# Shaping a minibinder for a RelE/ParE family toxin

A tryptophan sits on a strand near the target's N terminus, between a histidine and a glutamate, in a site that extends across neighboring helices. The target is a type II toxin-antitoxin system RelE/ParE family toxin from Parabacteroides, and the binder is a helical protein of 74 residues.

Target sequence: MYTVHWEIEALTIMKQIFDWYFVEMGSKAANKFRNGIIKAVNTLEVCPTIGKIEPLLVHRSKCYRSFAEHSNHKIIYFVENDIVHIVYIWDNRQSLSKMNILVK

Starting binder: MNVERDLEYPRERVREARRRARIDGESVRYLREVVAEEAAKILLLAALYPEDVPIAAELKERMRRVAREIARLA

Backbone model:
């Protein structure tokens, strides 16, 4: 199993999305979002190569991948030294042209 | 999540920052930044876990304990 390390930006975004769902759609929707992300991260912990290499980030120094397990959001991450680094939570409804701006 | 495994990385980051601070006084600012960041990340992650499941509550308490441990290293 891989060690999972959350970057602060990913946690900040996850909380922002959680809070948005909570205000706009109620606790059930917010919890569904959160539980979906936790489930996806558990999958990455076991099989981090399941995510595809992110084509919009291929010029970066890290090999960024993305993975989503049945959600409107995907996890942006890279693997280094047997650690899965969770760097961003991407809303699949966002313009792809912004990915290089929003993912550091 | 495995608290012992997954929070080993934050602990090691803080240990390395402390080693630098002992050797080079200019690294004290770096140590404070690393401590603050790692403790904040752990607390934020703990807050995102469900409160209404007993196993999740125990997990969050263990994570908070590690965050406090890290914060004391500054």
């Amino acid at each position: 199993m891989y060690t999972v390390h959350w970057e602060i930006e990913a946690l900040t975004i996850m909380k922002q999305i959680f809070d948005w769902y909570f205000v706009e759609m109620g606790s059930k929707a917010a919890n569904k979002f959160r539980n979906g992300i936790i489930k996806a991260v558990n999958t990455l912990e076991v099989c981090p190569t399941i995510g595809k290499i992110e084509p919009l980030l291929v010029h970066r120094s890290k090999c960024y991948r993305s993975f989503a397990e049945h959600s409107n959001h995907k996890i942006i991450y890279f693997v280094e030294n047997d650690i899965v680094h969770i760097v961003y939570i991407w809303d699949n409804r966002q313009s792809l042209s912004k990915m290089n701006i929003l993912v550091k | 999540m495995n608290v012992e495994r997954d929070l080993e990385y934050p602990r090691e980051r803080v240990r390395e920052a402390r080693r630098r601070a002992r050797i080079d006084g200019e690294s004290v600012r770096y140590l404070r930044e690393v401590v603050a960041e790692e403790a904040a990340k752990i607390l934020l992650l703990a807050a995102l876990y469900p409160e209404d499941v007993p196993i999740a509550a125990e997990l969050k308490e263990r994570m908070r304990r590690v965050a406090r441990e890290i914060a004391r290293l500054a």

All structures and outcomes here are computed, so each mutation's effect is a prediction rather than a measurement. Mutations are always in the binder, and each variant is built on and compared with the working design, the best so far.

## 1. Tyr9→His + Glu37→Leu + Leu44→Pro

Predicted affinity decreases sharply, and the binder has no reliable placement. In the starting design, Tyr9 on helix 1 lies against target His5, Ile83 and His85. On helix 2, Glu37 grazes target Ile8 and Leu44 meets Leu11. Proline may disrupt that helix, though the simultaneous changes prevent assigning blame.

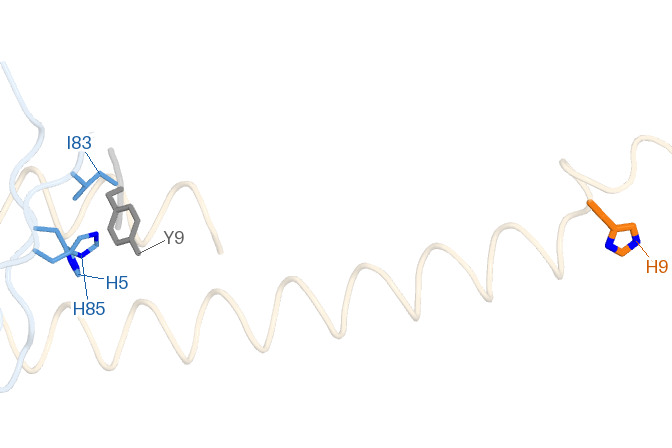
Tyr9→His near target His5, Ile83 and His85, overlaid on the earlier pose, with the old side chain gray, the new one orange and target residues blue. The close-ups each come from a single predicted structure, whose polar contacts are dashed; the discussion ignores those that don't recur across predictions.

## 2. Pro10→Met + Leu43→Ile + Ala47→Asp + Tyr49→Phe

Predicted binding is stronger. Tyr49, in the loop after helix 2, touched target Ile38; Phe49 also reaches Trp6, Met14 and Arg34. Dropping the hydroxyl plausibly suits this largely nonpolar patch. Met10 gains contact with target His5, Asp47 brushes Lys15, and position 43 stays off the interface. The binder's N terminus also forms backbone hydrogen bonds to target Asn42 and Glu45. No single mutation can take the credit, and all four enter the working design.

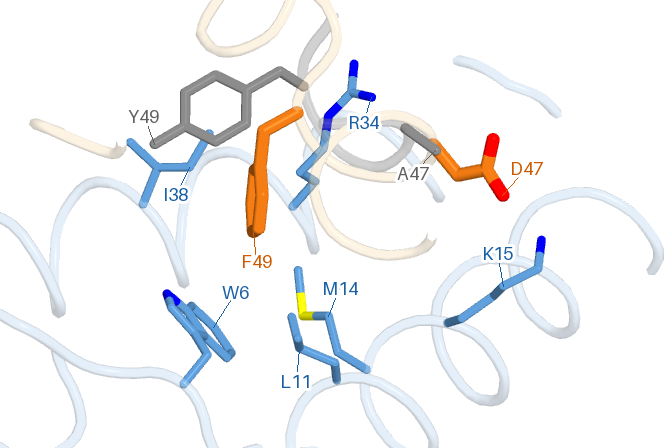
Tyr49→Phe and Ala47→Asp with target Trp6, Leu11, Met14, Lys15, Arg34 and Ile38.

## 3. Lys41→Leu

This variant underperforms badly in silico, leaving the binding mode uncertain. Lys41, on helix 2, hydrogen-bonds to target His5, forms a salt bridge with Glu7 and rests against Ile8 and Leu11. Leucine offers nonpolar surface but no amino group, so the lost polar interactions are a likely cause.

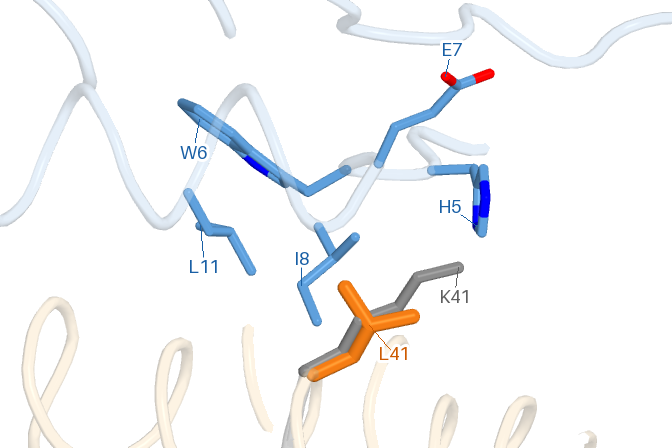
Lys41→Leu with target His5, Trp6, Glu7, Ile8 and Leu11.

## 4. Asn2→Leu + Leu45→Tyr + Leu48→Val

Predicted binding is much weaker, and no convincing complex emerges. Binder Asn2 contacted target Glu45 through its backbone. On helix 2, Leu45 nestled against target Trp6 and Leu11, and Leu48 against Met14, Lys15 and Phe18. Tyrosine may crowd the first patch, while valine may fall short of the second.

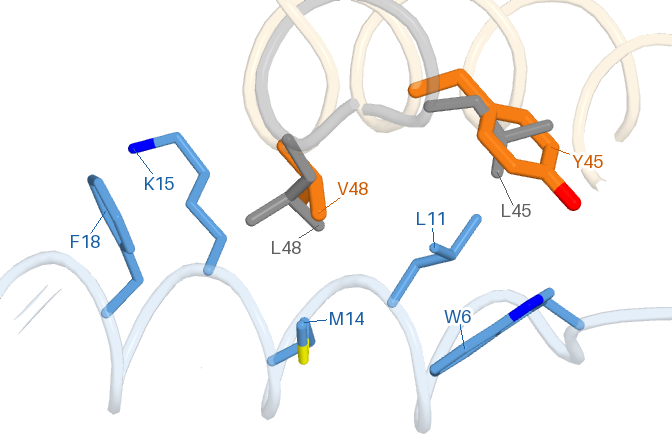
Leu48→Val and Leu45→Tyr with target Trp6, Leu11, Met14, Lys15 and Phe18.

## 5. Glu38→Val + Leu48→Glu + Phe49→Val

The result is a large decrease in predicted affinity, with no dependable pose. Binder Glu38 only skimmed target His5, whereas Leu48 and Phe49 covered the surface around Met14, Phe18 and Ile38. Putting a carboxylate there and removing the adjacent aromatic ring could both cost hydrophobic packing.

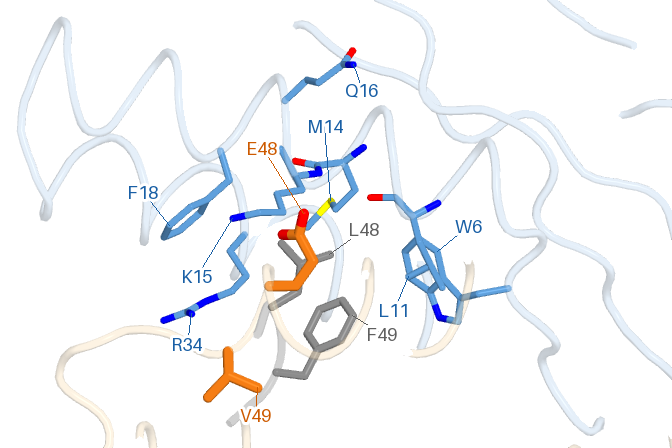
Leu48→Glu and Phe49→Val overlaid on the earlier pose, with target residues including Trp6, Met14, Phe18 and Arg34.

## 6. Asp6→His

Predicted affinity falls steeply, and the binder's position becomes unclear. Asp6, on helix 1, sits against target Val4 and His5, hydrogen-bonding to His5 and the backbone of Trp6. A bulky, rigid imidazole may be unable to present its polar atoms suitably along this strand.

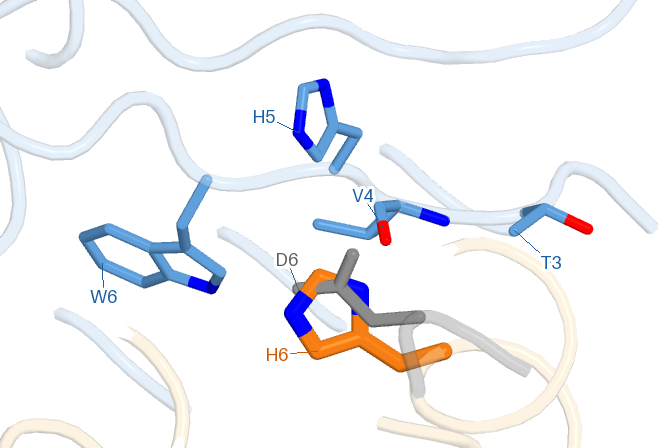
Asp6→His beside target Thr3, Val4, His5 and Trp6.

## 7. Tyr9→Ala

Predicted binding is weaker. The tyrosine ring covered target His5 and Ile83, while alanine makes no lasting contact. Binder Arg13 now meets His5, but binder Arg5 loses its packing against Thr3. The ring appears to supply useful coverage of the target's strands that a methyl group cannot.

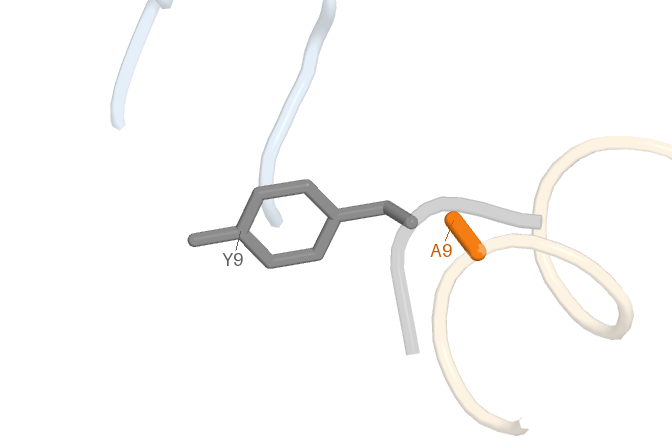
Tyr9→Ala with the old binder overlaid on the new pose, where no target residue is near enough to draw.

## 8. Glu37→Pro + Leu44→Ser + Leu45→Tyr + Leu48→Ile

In silico, this combination underperforms by a wide margin and cannot be placed with confidence. All four mutations lie in helix 2. Glu37 touched target Ile8, close to the like charge of Glu7, and the leucines met Trp6, Leu11, Met14, Lys15 and Phe18. Any relief of charge repulsion may be outweighed by proline's strain on the helix and the reshaping of its nonpolar face.

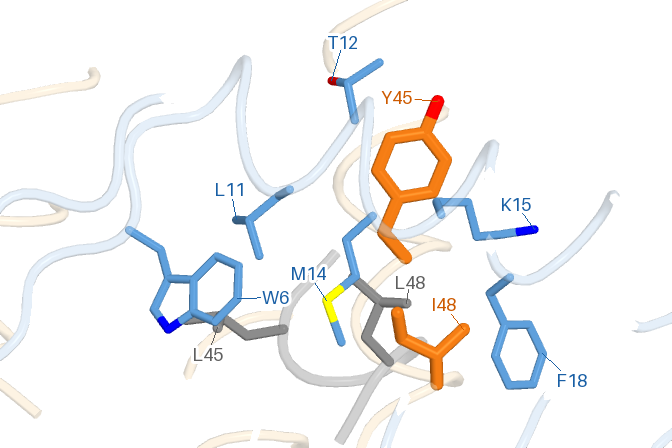
Leu48→Ile and Leu45→Tyr with target residues including Trp6, Leu11, Met14 and Phe18.

## 9. Asp6→Gln

Predicted affinity increases. Glutamine retains the packing against target Val4 and hydrogen-bonds to Trp6, while giving up aspartate's contacts with His5. Binder Arg5 gains a hydrogen bond to target Thr3, Lys41 gains one to the Trp6 backbone, and Arg13 meets His5. Position 6 evidently needs no negative charge, and a flexible amide may fit the strand better than either aspartate or histidine. Gln6 is carried forward.

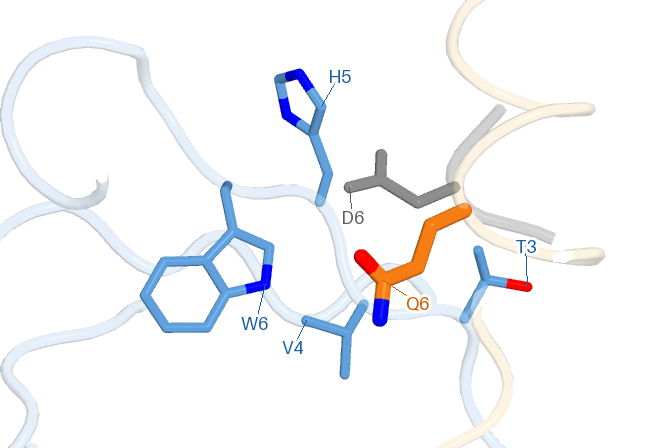
Asp6→Gln beside target Thr3, Val4, His5 and Trp6.

## 10. Ala40→Met

Predicted binding is far weaker. Ala40, on helix 2, scarcely reaches target Ile8, whereas methionine packs against it. However, binder Met1 loses target Val41, and the hydrogen bonds from binder Asn2 to target Glu45 and from binder Arg5 to the target's first residue disappear. The added bulk may shift the binder, gaining a local contact at the expense of distant ones.

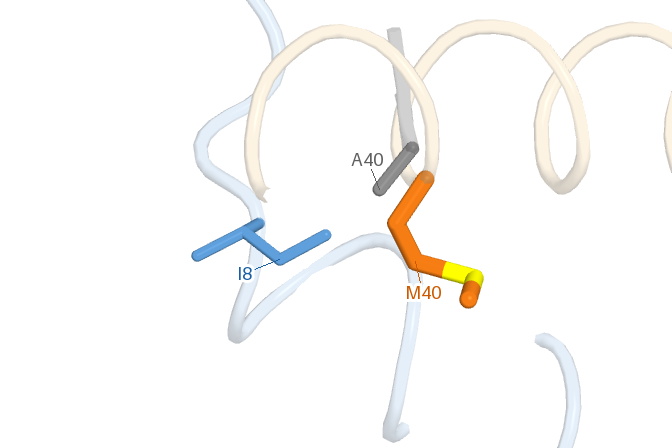
Ala40→Met next to target Ile8.

## 11. Tyr9→Phe + Glu38→Val + Leu48→Lys + Phe49→Tyr

This variant strongly underperforms the working design in silico and yields no trustworthy pose. Position 9 keeps a ring where tyrosine met target His5, Ile83 and His85, and Glu38 was peripheral. Lys48 brings positive charge toward target Lys15 and Arg34, which may repel it. Tyr49 restores a residue that allowed docking in the starting design, so it seems unlikely to explain the loss alone.

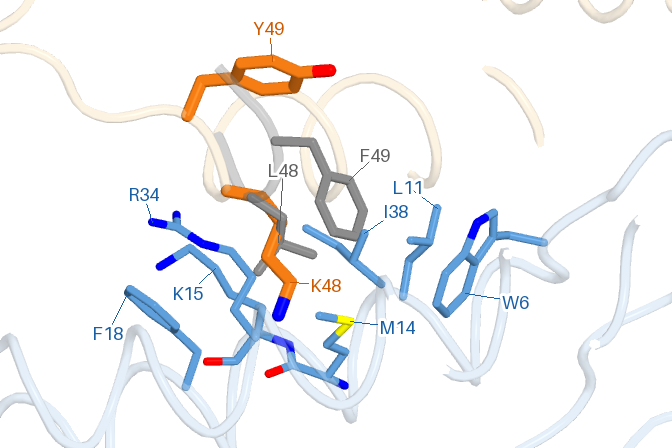
Phe49→Tyr and Leu48→Lys overlaid on the earlier pose, with target residues including Met14, Lys15, Phe18, Arg34 and Ile38.

## 12. Ala40→Val + Leu48→Arg + Phe49→Trp

A large drop in predicted affinity follows, and the complex is poorly defined. Valine adds bulk where Ala40 grazed target Ile8. Arginine puts a charge where Leu48 met Met14, Lys15 and Phe18, and tryptophan may overfill the space Phe49 occupied by Arg34 and Ile38. Any of these could contribute.

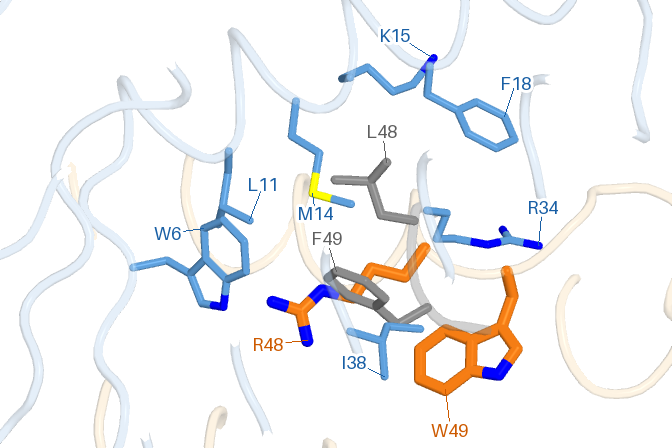
Phe49→Trp and Leu48→Arg overlaid on the earlier pose, with target residues including Trp6, Met14, Lys15, Phe18 and Arg34.

## 13. Leu44→Ile + Ile55→Gly + Met63→Leu

This variant outperforms the working design in silico. Ile44 meets target Leu11 and Lys15, just as leucine did. Position 55, in a loop, and position 63, on helix 3, have no persistent target contact before or after. Elsewhere, binder Met1 gains target Ile38, Tyr9 gains Thr3 and Pro50 gains Phe18, while binder Leu45 loses Leu11 and Phe49 loses Trp6. The binder may have settled differently, but the contacts do not reveal which mutation helps. All three are kept.

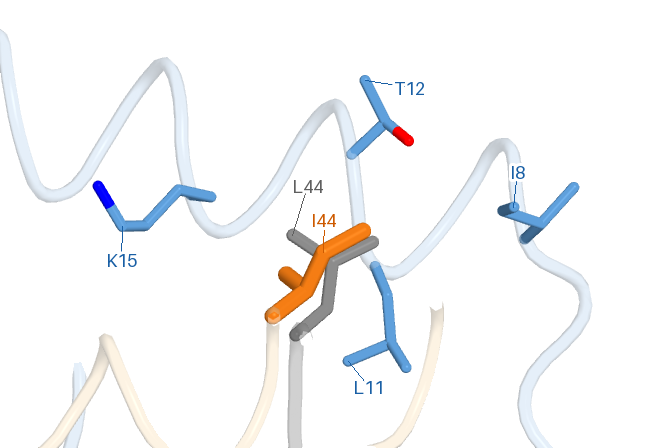
Leu44→Ile with target Ile8, Leu11, Thr12 and Lys15.

## 14. Tyr9→Arg + Arg32→Lys + Ala40→Met

Predicted affinity decreases greatly. Arg9 keeps tyrosine's contact with target Thr3 but loses His5 and Ile83, and position 32 remains away from the target. Met40 again presses on target Ile8, and the same hydrogen bonds from binder Asn2 and Arg5 vanish as in variant 10. Ala40→Met was very costly alone, so the share due to arginine is uncertain.

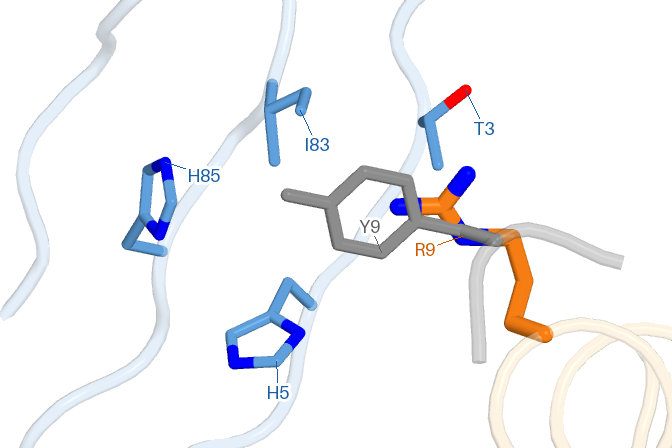
Tyr9→Arg with target Thr3, His5, Ile83 and His85.

## 15. Met1→Lys + Glu38→Lys + Asp47→Met + Phe49→Leu

Predicted binding is much weaker, with no credible docking arrangement. Binder Met1 lay against target Ile38 and Val41, a nonpolar spot that probably disfavors lysine. Glu38 made only glancing contact with target His5. Met47 removes a negative charge beside target Lys15, and Leu49 removes the ring against Arg34 and Ile38. These effects cannot be separated.

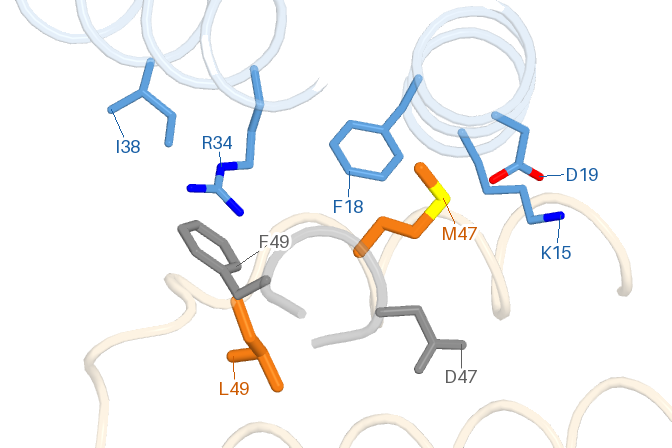
Asp47→Met and Phe49→Leu with target Lys15, Phe18, Asp19, Arg34 and Ile38.

## 16. Leu48→Tyr

The variant underperforms in silico. Tyrosine preserves leucine's contacts with target Met14, Lys15 and Phe18 and the backbone hydrogen bond to Arg34, and adds a hydrogen bond to Asp19. Yet binder Asp47 loses target Lys15, Pro50 loses Phe18 and Met1 loses Ile38. The larger ring may hold its neighbors away from the surface.

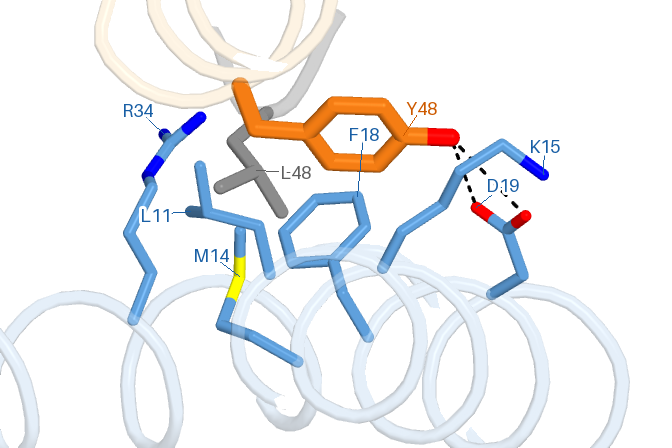
Leu48→Tyr with target Leu11, Met14, Lys15, Phe18, Asp19 and Arg34.

## The resulting design

Variant 13 is the best overall, with a confidently modelled interface and much stronger predicted binding than the start. It carries Asp6→Gln + Pro10→Met + Leu43→Ile + Leu44→Ile + Ala47→Asp + Tyr49→Phe + Ile55→Gly + Met63→Leu.

Final binder: MNVERQLEYMRERVREARRRARIDGESVRYLREVVAEEAAKIIILADLFPEDVPGAAELKERLRRVAREIARLA

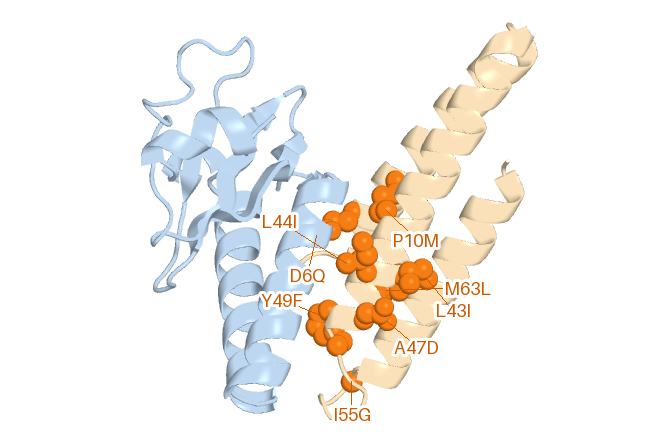
The whole final complex, with the target pale blue, the binder pale orange and side chains that differ from the start as orange spheres.

## What this target wants from a binder

Along the target strand from Thr3 to Trp6, the predictions favor hydrogen bonding and aromatic cover. Binder Lys41 bonds to His5 and the Trp6 backbone, a flexible Gln6 lies against Val4, and Tyr9 spans Thr3, His5 and Ile83. Binder Arg5 adds bonds to target Met1 and Thr3.

On the target's helices, they favor nonpolar side chains of well-matched size: binder Ile44 against Leu11, Leu48 against Met14 and Phe18, Phe49 against Arg34 and Ile38, and Met1 against Ile38 and Val41. Binder Asp47 offers a complementary charge beside Lys15. Of these positions, only 48 is tested alone.

Single mutations argue against histidine at binder position 6, alanine at 9, methionine at 40, leucine at 41 and tyrosine at 48. Combined mutations suggest, less firmly, avoiding proline within helix 2, tyrosine at 45 and charge at 48. A larger side chain can add a contact and still lower predicted affinity, so judge it by what happens across the whole interface.